Side-chain replacements in an antibody Fv modelled against a CGNR zinc finger protein

The target is a zinc finger CGNR domain-containing protein from Actinomycetes, possibly a single domain of it.

Target sequence: MTPPVDWPGLADEELLVAVANTAHGERDEFADAGSVRAWWRSVGPPLPARRGRSAPDDGVAMLRDLRAVIRRLALRNNGIEAHPGQASDLDTLTLRLDLRATPTLRADPSGDLARDIGAATVAALLRAMARPGWPRVKACRGDDCRWVYVDQSRNTSRRWCDMANCGNRAKIATFRARHQPAR

Starting Fv, with heavy (HC) and light (LC) chains each numbered sequentially: VH: QVQLVQSGAEVKKPGASVKVSCKASGYSVLFNGISWVRQAPGQGIEWMGWIDPLINKPNYAQKVQGRVTMTTDRSTSTAYMDLRSLRSDDTAVYYCARNGSLYYISDDGDYPMDVWGQGTTVTVSS VL: DVVMTQSPLSLPVTLGQPASISCRSSQSLVSGEGDTDLNWFQQRPGQSPRRLIYKASNRSSGVPDRFSGSGSGTDFTLKISRVEAEDVGFYYCMQDFFSPSTFGGGTKVEIK

All structures and outcomes here are computed, and none has been measured in the laboratory.

(1) The first mutant is HC L54V + LC S31D. HC L54 rests against A18 in a target helix, while LC S31 has no steady contact. The mutant scores above the starting design and becomes the parent sequence. HC V54 still meets A18, and in a shifted pose HC P53 and HC L102 gain backbone hydrogen bonds to target S42 and W147, although HC D110 loses one to target D162. The smaller valine may let the loops settle closer. LC D31 lies near the like charge of D162, so its contacts suggest no benefit, but the two effects cannot be separated.

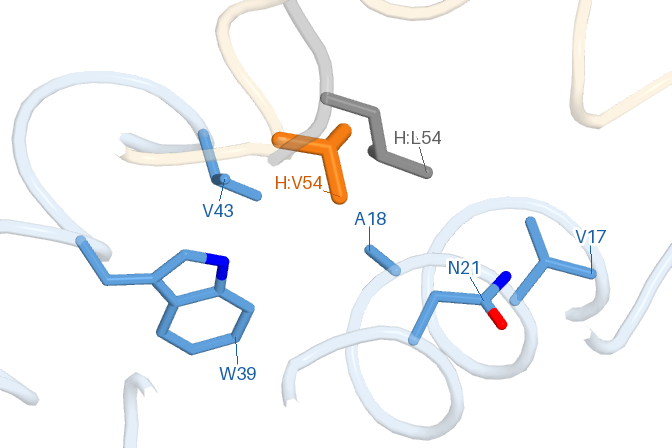
HC L54V beside target V17, A18, N21, W39 and V43, with the old side chain gray, the new one orange and target residues blue. In every panel, a dashed line is a polar contact in that particular model; the text goes by what most predictions agree on, which may be fewer bonds.

(2) HC N56Y replaces an asparagine that only grazes target E29, A38 and W39. This mutant scores far below the parent sequence, and no reliable pose emerges. A site so close to the target may lack room for an aromatic ring.

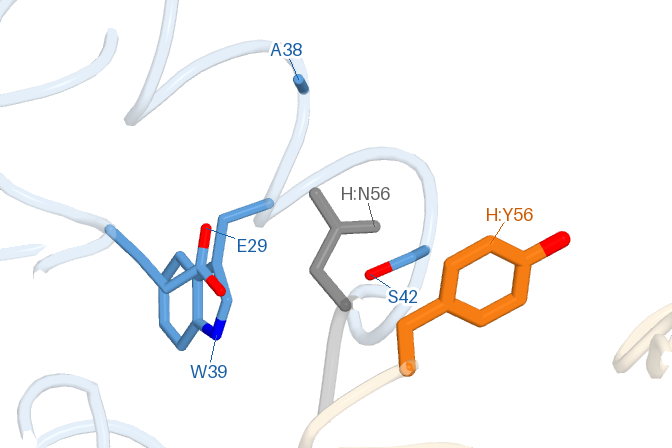
HC N56Y with target E29, A38, W39 and S42.

(3) In HC D107E + LC F97A, the original aspartate touches target S153, forms a salt bridge with R154 and hydrogen-bonds to its backbone; the phenylalanine lies against target A164. The pair falls far below the parent sequence. HC E107 retains only the S153 contact, LC A97 merely brushes target N165 and N168, and HC P53 loses its hydrogen bond. Glutamate's extra methylene probably misplaces the carboxylate, though the lost ring may matter too.

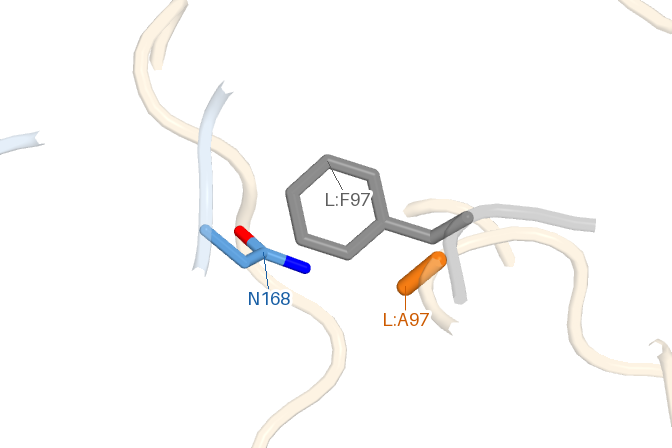
LC F97A near target N168, with the old binder overlaid on the new pose.

(4) HC Y104S + HC D107G + LC G32D alters a tyrosine lying on target V150 and Q152, the aspartate paired with target R154, and a glycine at the edge of target W160 and G167. The result scores far below the parent sequence, with no dependable pose. Removing both a ring and a salt bridge from CDR-H3, the third HC loop, plausibly loosens its hold, but no single replacement can be blamed.

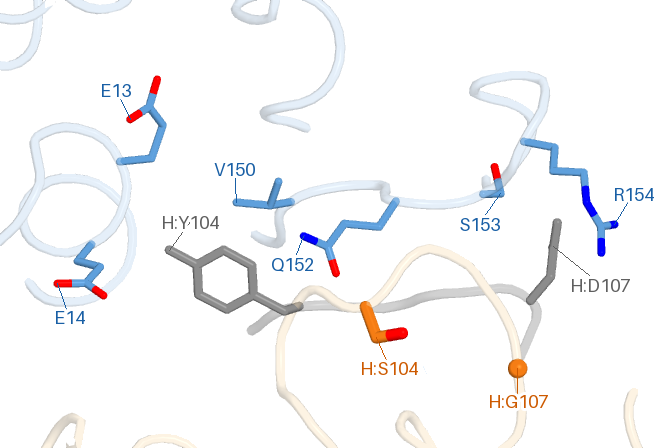
HC Y104S + HC D107G overlaid on the earlier pose, with target E13, E14, V150, Q152, S153 and R154.

(5) HC F31R + HC V54M changes the ring covering target E14 and V17 and the valine against target A18. The mutant scores far below its parent. HC R31 scarcely reaches E14, despite their opposite charges, while HC M54 spans V17 and A18 and makes a backbone hydrogen bond to target W39. The pose moves, adding contacts elsewhere but breaking those of HC P53 with target S42 and LC F97 with target A164. Arginine may be a poor substitute for a flat nonpolar surface, or methionine too long.

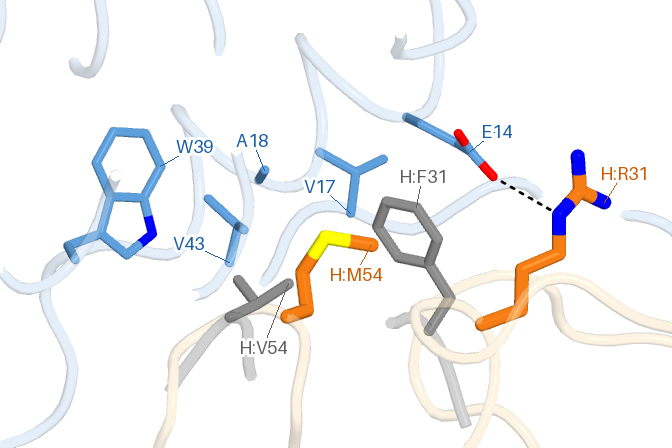
HC F31R + HC V54M with target E14, V17, A18, W39 and V43.

(6) HC L30I exchanges the leucine on target V43 for its isomer. It scores below the parent sequence. Isoleucine still touches V43, and the shifted pose even brings HC Y104 onto target E14, so the contacts do not explain the decline. Branching nearer the backbone may suit this loop less well.

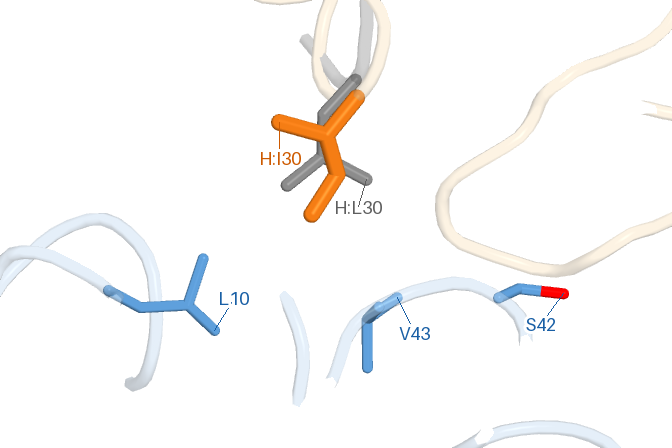
HC L30I with target L10, S42 and V43.

(7) HC Y104R + LC V30I pairs a change to the tyrosine on target V150 and Q152 with one at a valine lacking steady contacts. The combination lands far below the parent sequence and cannot be placed with confidence. Arginine is the likelier cause, since it puts a flexible, charged chain where a ring covered V150.

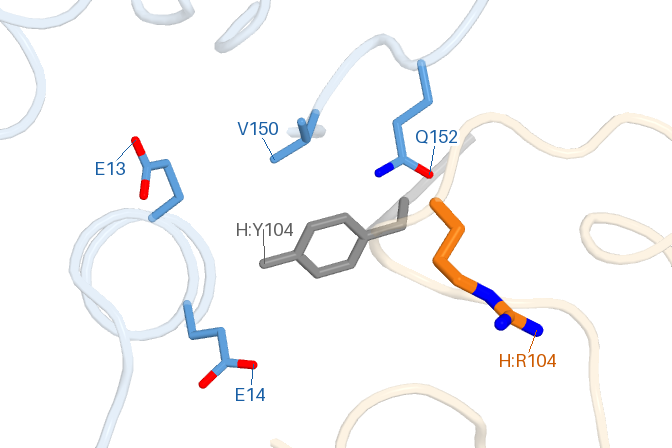
HC Y104R overlaid on the earlier pose, with target E13, E14, V150 and Q152.

(8) HC F31L + LC D31F replaces the ring on target E14 and V17 and the aspartate near target D162. This mutant scores far below the parent sequence, and its pose is uncertain. Removing a possible charge repulsion is evidently not enough: leucine may cover the helix poorly, or the new LC ring may crowd the loop around D162.

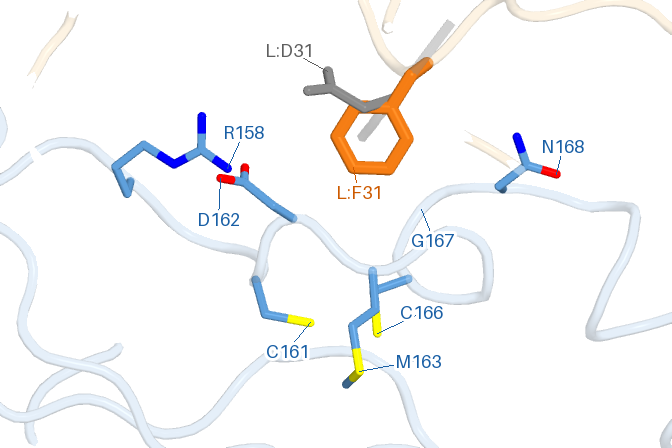
LC D31F overlaid on the earlier pose, with target R158, C161, D162, M163, C166, G167 and N168.

(9) HC V54L + LC F98H restores leucine opposite target A18 and replaces a phenylalanine that skims target A164. The pair scores below the parent sequence. HC L54 meets A18, LC H98 makes no lasting contact, and the pose shifts, losing the HC P53 bond to target S42 and the packing of HC L102 on target W147. Both arrived with mutant 1, which suggests that valine helps seat the loops, although the histidine confounds the comparison.

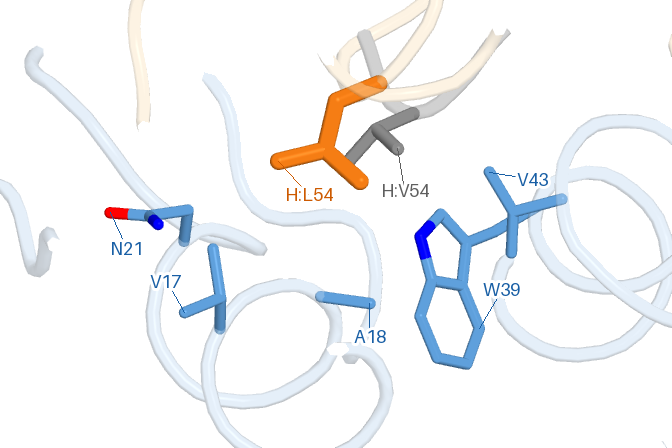
HC V54L with target V17, A18, N21, W39 and V43.

(10) HC L30Y + HC F31L + LC F97Y changes the residues resting on target V43, on E14 and V17, and on A164, respectively. Together they score far below the parent sequence, leaving no trustworthy pose. Every mutant lacking HC F31 has now fared badly, which points to a need for that ring, though each carries other replacements.

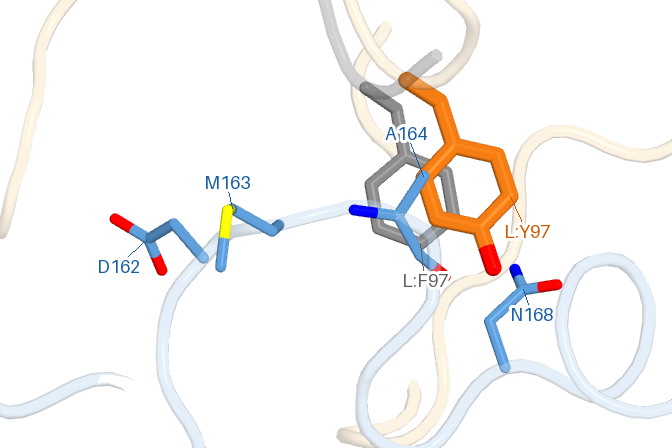
LC F97Y overlaid on the earlier pose, with target D162, M163, A164 and N168.

(11) HC Y104F removes only the hydroxyl from the ring on target V150 and Q152. The mutant scores above the parent sequence and takes its place. HC F104 keeps both contacts and adds target E13, E14 and V17, bridging the helix and the V150 strand, while HC F31 gains target L10. Without a hydroxyl to hydrate or pair, the ring can probably sit more snugly between them.

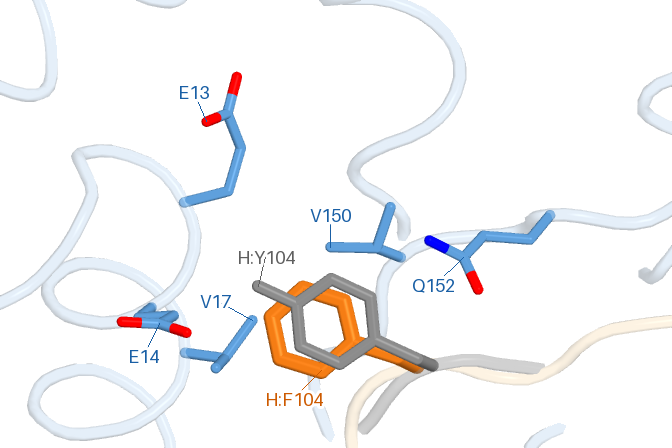
HC Y104F with target E13, E14, V17, V150 and Q152.

(12) LC V30T puts a polar side chain of similar shape in place of a valine with no steady target contact. It scores about level with the parent sequence, which is retained. Threonine likewise stays clear of the target, consistent with a tolerant position, although the pose shifts and HC S106 leaves target Q152.

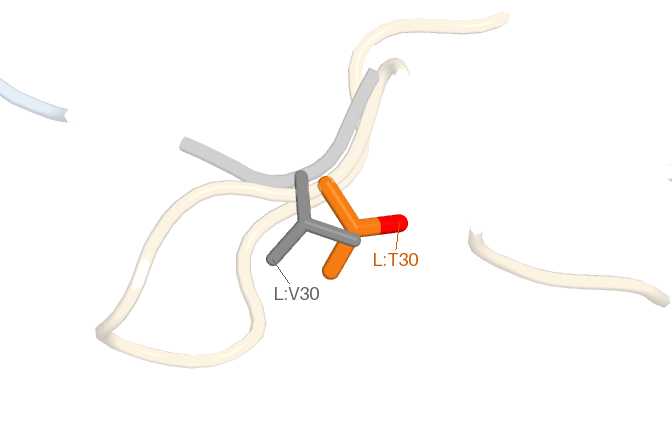
LC V30T with the old binder overlaid on the new pose and no target residue near enough to draw.

(13) In HC K57Y + HC D110N + LC G32I, the lysine and glycine have no steady contacts, and the aspartate just reaches target D162. This mutant scores above its parent and is carried forward. HC Y57 lies against target R27, LC I32 against target W160, and HC N110 makes no steady contact. HC I55 also gains target H24, and HC N56 a backbone hydrogen bond to R27. A ring beside arginine, a nonpolar chain on tryptophan and one fewer negative charge near D162 could each contribute.

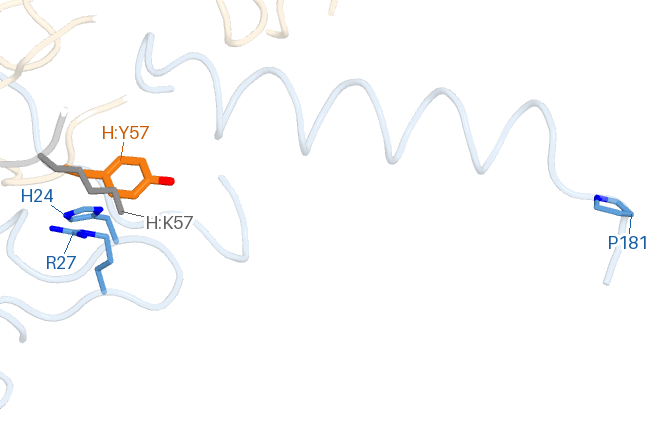
HC K57Y with target H24, R27 and P181.

(14) HC V54L + LC E33N + LC S101Y replaces three residues. The valine touches target A18 and by now has a backbone hydrogen bond to target W39; the glutamate lies on target W160 and bonds to its backbone; the serine has no steady contact. The mutant scores below the parent sequence. HC L54 keeps A18 but loses the W39 bond, LC N33 moves to target R158 and C161, and LC Y101 grazes target A164. As the pose shifts, HC L102 trades its bond to target W147 for one to N165. The parallel with mutant 9 again suggests that leucine displaces the loops.

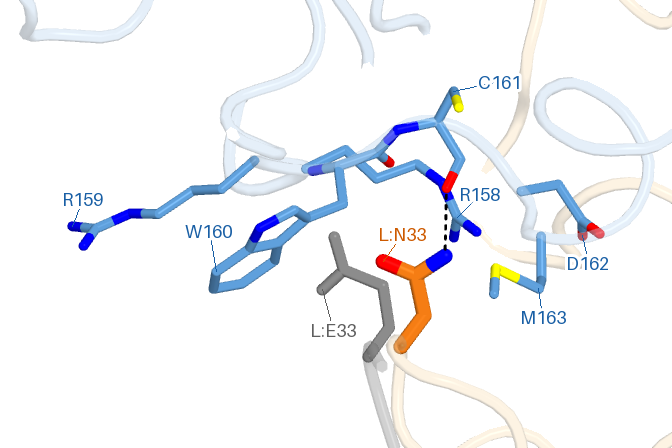
LC E33N with target R158, R159, W160, C161, D162 and M163.

(15) HC S28R + HC I55N + LC E33N changes a serine without steady contacts, the isoleucine on target H24 and W147, and the glutamate on target W160. It scores roughly even with the parent sequence and is not adopted. HC R28 forms a salt bridge with target E14 and bonds to the backbone of G9, HC N55 bonds to H24, and LC N33 to the backbone of target C161. These polar gains may be offset by lost packing on both tryptophans and by HC F31 leaving target L10 and V17.

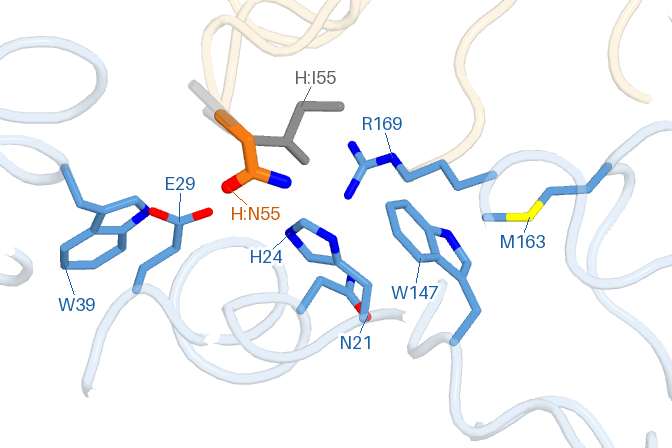
HC I55N with target N21, H24, E29, W39, W147, M163 and R169.

(16) HC F104M + LC S28N replaces the ring touching target E13, E14, V17, V150 and Q152, along with a serine that has no steady contact. The pair scores below the parent sequence. HC M104 retains only E14 and V150, LC N28 remains off the target, and contacts gained elsewhere do not compensate. Methionine is nonpolar but probably too narrow to fill the space as a ring does.

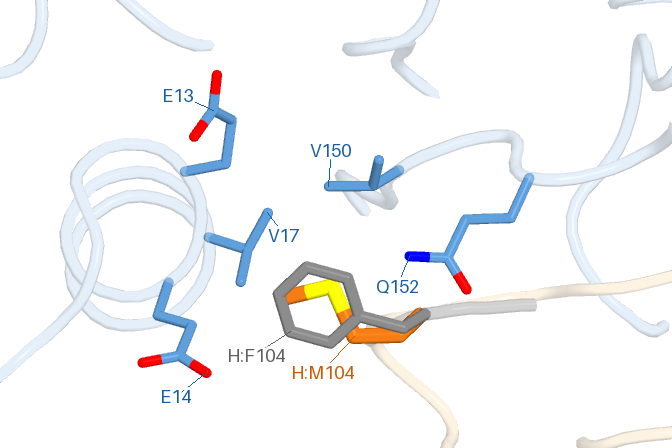
HC F104M with target E13, E14, V17, V150 and Q152.

The best design is mutant 13, which scores far above the starting Fv and has a confidently predicted interface. It carries HC L54V + HC K57Y + HC Y104F + HC D110N + LC S31D + LC G32I.

Final sequence: VH: QVQLVQSGAEVKKPGASVKVSCKASGYSVLFNGISWVRQAPGQGIEWMGWIDPVINYPNYAQKVQGRVTMTTDRSTSTAYMDLRSLRSDDTAVYYCARNGSLYFISDDGNYPMDVWGQGTTVTVSS VL: DVVMTQSPLSLPVTLGQPASISCRSSQSLVDIEGDTDLNWFQQRPGQSPRRLIYKASNRSSGVPDRFSGSGSGTDFTLKISRVEAEDVGFYYCMQDFFSPSTFGGGTKVEIK

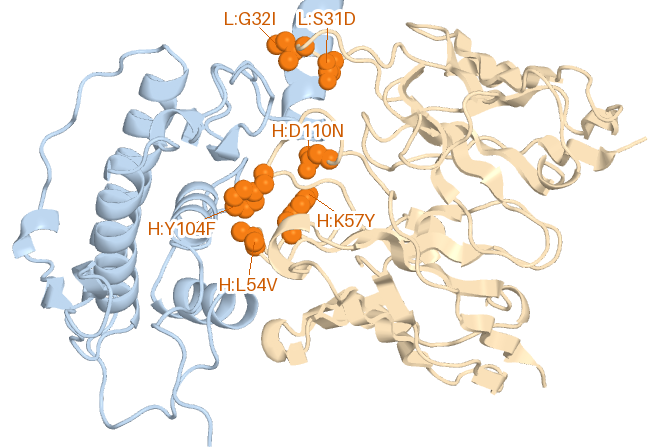
The whole final complex, with the target pale blue, the binder pale orange and side chains that differ from the start as orange spheres.

The predictions favor an interface centred on CDR-H3. HC Y103 and HC I105 pair backbone to backbone with target V150, and HC I105 also with Q152. Between them, HC position 104 does best with phenylalanine, the only improvement isolated by a single replacement. The short aspartate at HC 107 appears well matched to target R154. Along the target helices, the preferred side chains are leucine at HC 30 on V43, phenylalanine at HC 31 on L10, E14 and V17, and a compact valine at HC 54 on A18. At the margins, tyrosine at HC 57 on target R27 and isoleucine at LC 32 on target W160 are favored as a set with a neutral HC 110.

The clearest replacements to avoid are tyrosine at HC 56 and isoleucine at HC 30, each tested alone. Combined mutants also argue against removing the ring at HC 31 or HC 104, enlarging HC 54, or altering HC D107. Trading nonpolar packing for added polar contacts brings no predicted gain.